Designing a minibinder against a TlpA family disulfide reductase

The target is a TlpA family protein disulfide reductase from a Vulcanimicrobiota bacterium.

Target sequence: MPRALVIAALVFLSGCYNAPDPGKAGNGGGPGALAGAPAQSFDVRRTDGRTDSLARHRGQVVLMNLWATWCPPCREEMPALQRFARENAGKVVVLGVDQGESSAAAAAFARQFGVTFPILVDEQQQYGRAYQGIGLPTTVIVARDGRVVRGIDGALTLEQMRAAVAPALAAK

The starting site centers on the target's exposed W70 and the adjoining C71, P72 and P73. The binder has 77 residues in three helices.

Starting binder: MTTLEEVIKESDRYMYLIFYAKTPEDVLRWGNEWLDVLRKARDENPDDPDVLETVAAYIEAAYGLMRSRLNYLIRNQ

In silico complex, binder last:
């Protein structure tokens, strides 16, 4: 690859992405992701065919990740999200909510990345319209009582995911 | 003659450009350029099922991404 492409990649890694600035990303996401708001929930299918929704996980801390197969930072984030889900099994429910794609496409992608957490297929983009901020990915933390803790725009590292859920895990 | 490797490489580039596009004008420009690459590859490789399947998938992704980015830019200007 030419030197110019390498330089451009390094510039993007230094913060040229639409990745959230930690100091500015505290309340990312769309209107439904405002801290303290009751979480909006929609019934959708999982890739395994079962019906699921955010509301079905009331009583648990939820990390909800909105993504799509064509989203480069979503693809880059997925390994960290899978690791986070494994580390927090039993403490945090991770929900991957695929935006506007078929169940087959979402399932194939989930298989490619070794995803074991539930994949919710949001073909009609109901979660997207409610929660998506500046783009994908969007992460929404929901407390056990079903209220939004925060929305976060952009890809998160594993450490950022841990930090994002910590207040909800500590509550009560 | 456009190869499968070139289709994948160009599609990765256009996905990145469109995903981070700052204006609807750039979304449309880069989206149309990407679709042109994909259609050319399809037309040049009418008997290659790997190219045809990959192009079909990327055409669907192109329209999805363009729609998503345009909606975002219009809503947040």

Binder M15, F19, L65 and S68 gather around target W70, while binder Y20 lies against target Y17 and N18. All structures and binding effects here are computed predictions, not laboratory measurements. Each candidate makes substitutions in the template, the best binder so far, and is compared with it.

Candidate 1. With F19->L, Y20->R and Y72->R, the design ranks worse. In the template, binder F19 covers target W70 through P73, binder Y20 meets target Y17 and N18, and binder Y72 grazes target I134. The candidate cannot be placed reliably. Losing aromatic surface may be the cause, though no single substitution can be blamed.

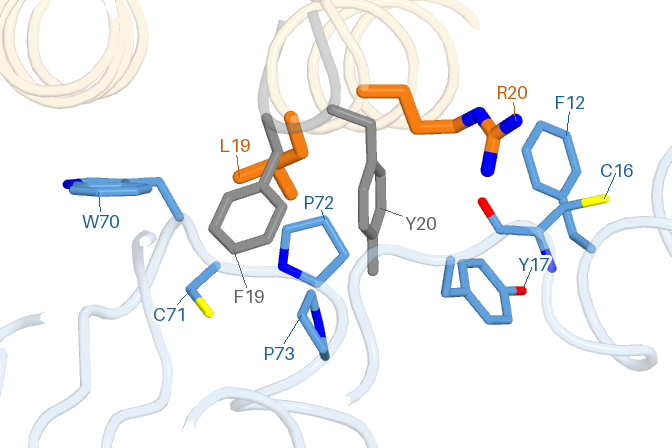
F19->L and Y20->R near target Y17 and W70 through P73, with old side chains gray, new ones orange and target residues blue. Here and below, any dashes link polar atoms that lie close in one sampled model; some don't hold up in repeat predictions, and the text doesn't count them.

Candidate 2. M15->L, Y58->F and S68->H leave the ranking about level. Binder positions 15 and 68 still touch target W70, and L15 and, faintly, F58 reach target R75. The pose shifts, parting binder F19 from target C71 and binder Y20 from target Y17. Gains and losses may cancel, and the template stays.

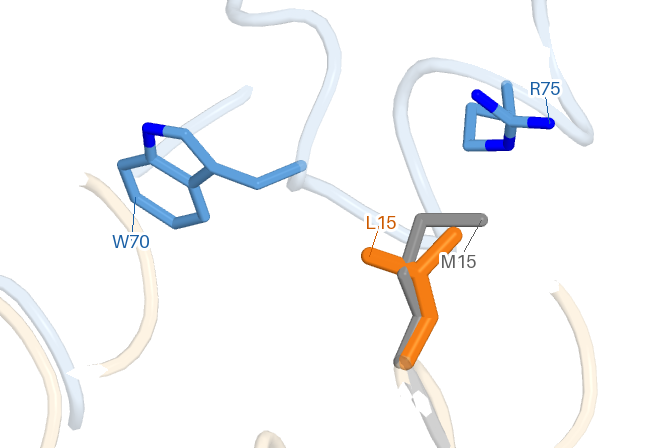
M15->L beside target W70 and R75.

Candidate 3. The combination Y20->L, A61->V and G64->D underperforms in silico. Binder A61 and G64 originally skim target W70, so larger side chains could crowd it, while leucine removes the ring beside target Y17. No dependable pose emerges to separate these possibilities.

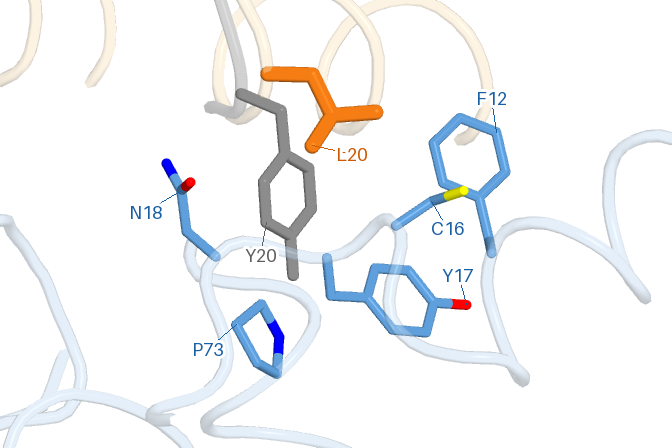
Y20->L near target Y17 and N18.

Candidate 4. A61->Y alone scores below the template. Alanine only brushes target W70, and with tyrosine the binder's placement becomes uncertain. This position probably has little spare room, which also fits the valine result.

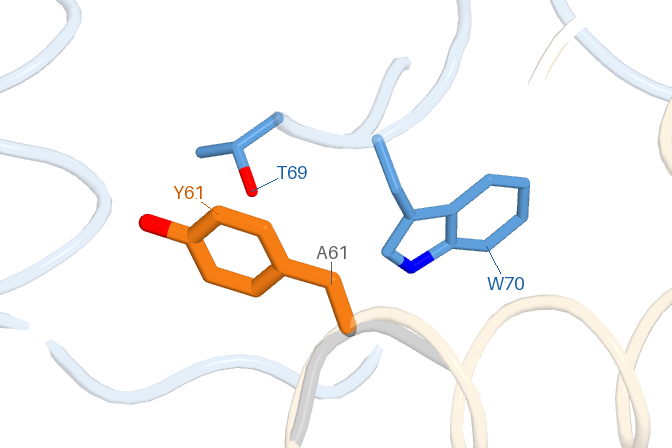
A61->Y beside target T69 and W70.

Candidate 5. After F19->N, the modelled interaction gets weaker. Phenylalanine's contacts with target W70 through P73 give way to an unresolved pose. Tryptophan and proline offer broad nonpolar faces, which a small polar amide is likely to cover poorly.

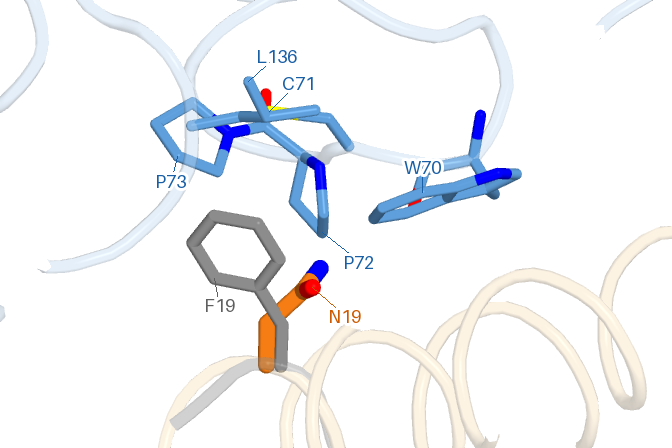
F19->N facing target W70 through P73.

Candidate 6. Pairing F19->V with S68->W ranks worse. Both original residues touch target W70, and the candidate finds no convincing arrangement there. Valine may be too short, as the earlier reductions at position 19 suggest, or tryptophan too bulky for position 68.

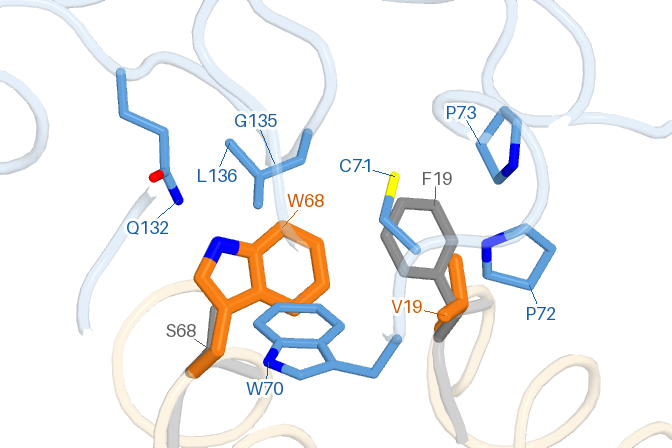
F19->V and S68->W around target W70 through P73.

Candidate 7. D12->E, L65->G and S68->H together outperform the template in silico. Binder D12 has no stable partner, but the longer glutamate forms a salt bridge with target R75. Binder H68 keeps serine's contact with target W70, which G65 largely gives up. In the shifted pose, binder A57 meets target A105 and binder Y20 leaves target Y17. The salt bridge plausibly helps, but is not isolated. All three substitutions carry forward.

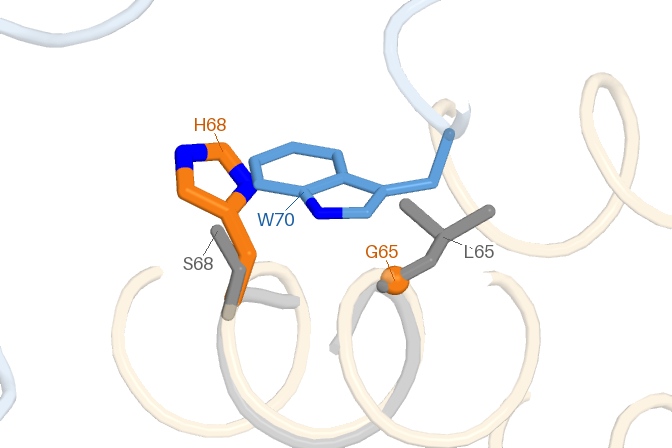
S68->H and L65->G beside target W70.

Candidate 8. With M15->F and F19->W, the modelled interaction gets much stronger. Binder F15 retains methionine's contacts with target W70 and R75 and adds F109, while binder W19 still spans target W70 through P73. The binder resettles, bringing its Y58, E60 and A61 against target Q112, A105 and F109, respectively. Larger rings probably fill this nonpolar surface better. The pair shares the credit and enters the template.

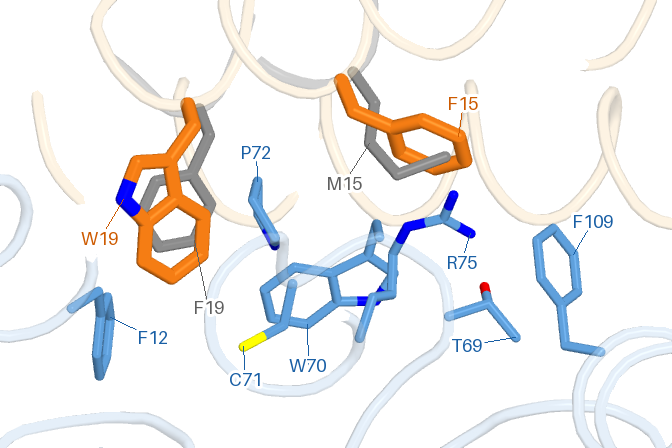
F19->W and M15->F among target W70, C71, P72, R75 and F109.

Candidate 9. E53->L with R69->K scores far below the template, and no trustworthy pose remains. Leucine cannot reproduce binder E53's salt bridge to target R111. Since binder R69 has no regular target contact, the lost charge pair is the likelier explanation.

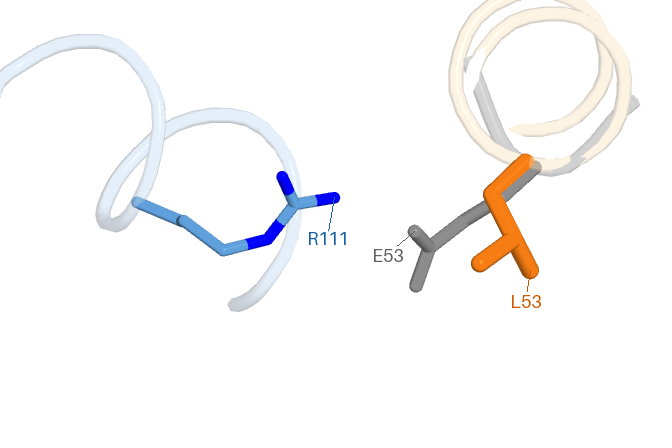
E53->L beside target R111.

Candidate 10. The charge reversal R39->E ranks better and becomes the template. Arginine has no lasting partner here, whereas glutamate forms a salt bridge with target R3. As the pose adjusts, binder N32 hydrogen-bonds to that arginine and binder L35 rests against it, although binder Y58 loses target Q112. Complementary charge apparently helps the second helix engage the target's N-terminal helix.

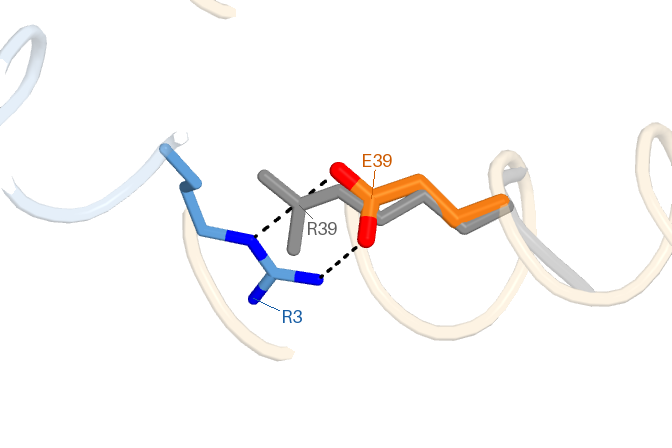
R39->E beside target R3.

Candidate 11. E60->G plus Y63->H underperforms badly in silico. Despite lying near the like-charged target E101, binder E60 hydrogen-bonds to target S102, including its backbone, and touches A105. Glycine keeps none of this. Binder H63 retains tyrosine's contact with target V6 and adds L10, but nearby contacts rearrange and binder N32 loses its bonds to target R3. The missing hydrogen bonds may explain the drop.

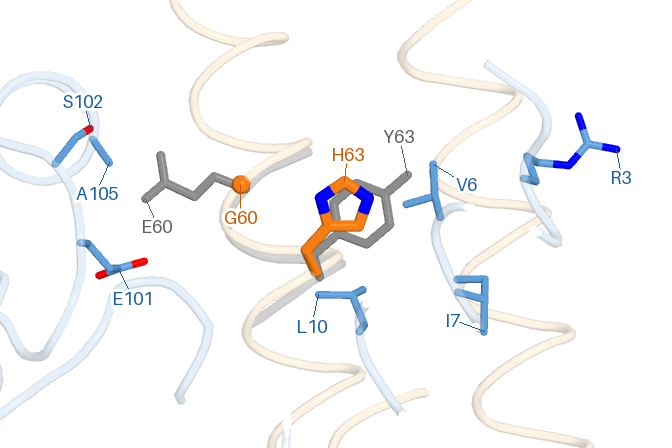
Y63->H and E60->G with target V6, L10, E101, S102 and A105.

Candidate 12. Under E12->Q and I74->N, the modelled interaction gets much weaker. Neutral glutamine trades the salt bridge to target R75 for glancing contacts with R75 and Q112. Asparagine replaces isoleucine's nonpolar contact with target S14 by a hydrogen bond, which seems insufficient compensation. Either substitution could be responsible.

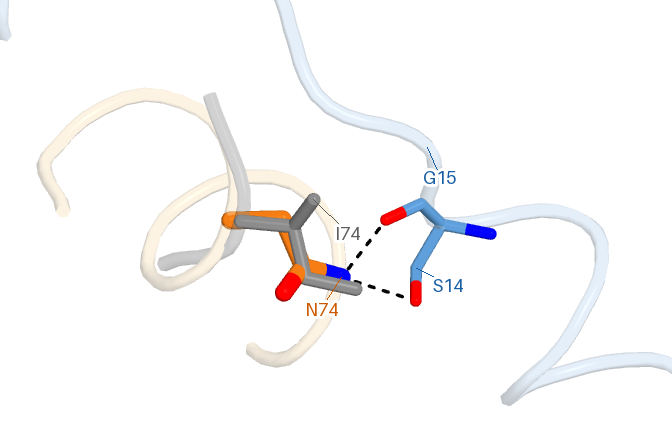
I74->N beside target S14 and G15.

Candidate 13. E60->P by itself ranks far worse. The hydrogen bonds to target S102 vanish, and both this position and binder A57 lose target A105, although binder N71 gains a bond to target S14. Proline can distort a helix, but the glycine candidate loses the same position 60 contacts, suggesting that glutamate's interactions matter.

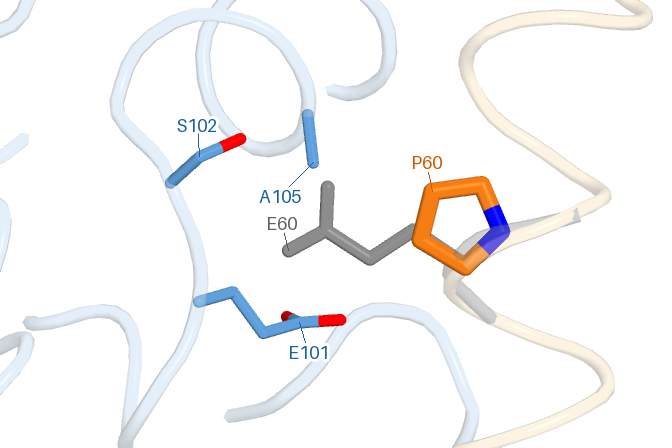
E60->P near target E101, S102 and A105.

Candidate 14. L4->K scores above the template and is kept. Neither leucine nor lysine holds a contact with the target. Elsewhere, binder N71 gains a hydrogen bond to target S14 and binder A61 leaves target W70. These contacts do not clearly explain the gain.

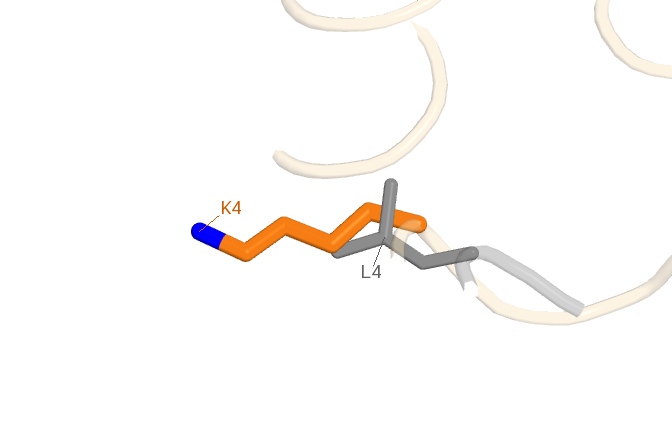
L4->K, with no target residue near enough to draw.

Candidate 15. The set Y16->F, E39->S and I74->L ranks far worse, with no reliable placement. Phenylalanine lacks the hydroxyl with which binder Y16, lying against target P72, can hydrogen-bond to target E76. Serine removes the charge paired with target R3, and leucine reshapes the side chain at target S14. Each could contribute.

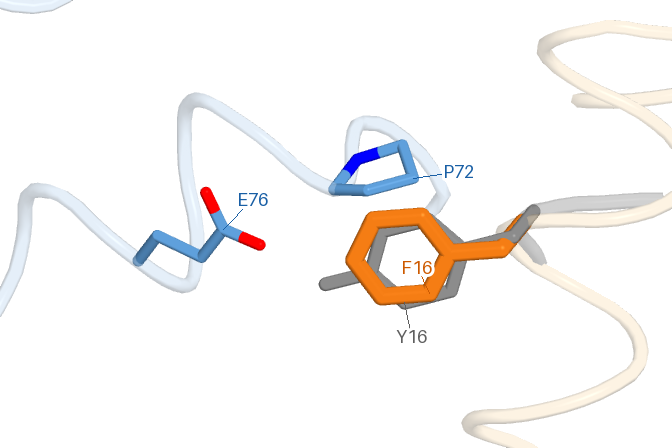
Y16->F beside target P72 and E76.

Candidate 16. G64->M sends the design far below the template in the ranking. Glycine just grazes target W70, and with methionine the pose is undetermined. Together with the earlier aspartate candidate, this suggests that the close approach leaves little space for a side chain.

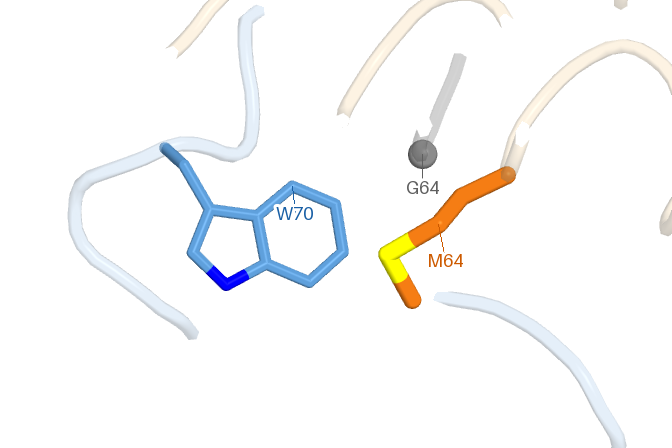
G64->M beside target W70.

Candidate 17. With E53->W, M66->W and R75->L, the modelled interaction is much weaker. Binder W53 lies against target A108 and R111 but forfeits the salt bridge. Binder W66 touches target I7 as methionine does, and binder L75 loses arginine's contact with target Y17. Binder A57 also leaves target A105 and F109. New contacts at target S14 and N18 apparently cannot compensate, and removing E53's charge again accompanies a large drop.

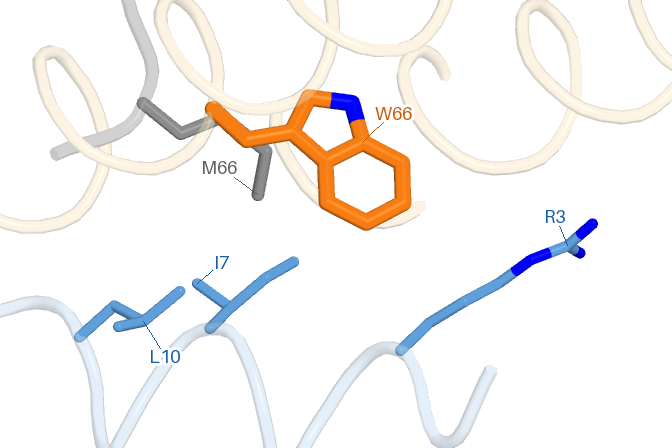
M66->W near target R3, I7 and L10.

The best design is candidate 14, which ranks far better than the start and has a confidently predicted interface. It carries L4->K, D12->E, M15->F, F19->W, R39->E, L65->G and S68->H.

Final binder: MTTKEEVIKESERYFYLIWYAKTPEDVLRWGNEWLDVLEKARDENPDDPDVLETVAAYIEAAYGGMRHRLNYLIRNQ

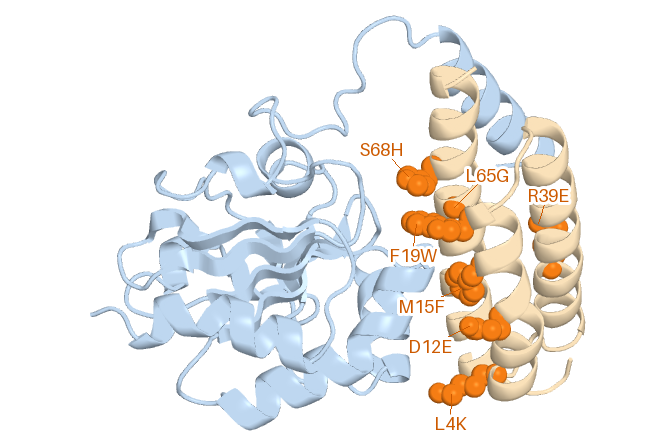
The final complex, with the target pale blue, the binder pale orange and side chains that differ from the start as orange spheres.

The predictions favor an aromatic center: binder W19 over target W70 through P73, and binder F15 among target W70, R75 and F109. Binder H68 also borders target W70, and Y16 supplies a ring and hydroxyl for target P72 and E76. Small residues appear to suit binder positions 61 and 64.

Around that center, the predictions favor acidic side chains: binder E12 for target R75, D36 and E39 for target R3, E53 for target R111, and E60 for hydrogen bonds to target S102. Binder L28, Y63, M66, L70 and I74 provide a largely nonpolar face for the target's N-terminal helix.

They disfavor smaller, nonaromatic residues at binder position 19, bulk at 61 or 64, and removal of the interface glutamates. The evidence is most direct at positions 19, 39, 60, 61 and 64, where substitutions are tested singly.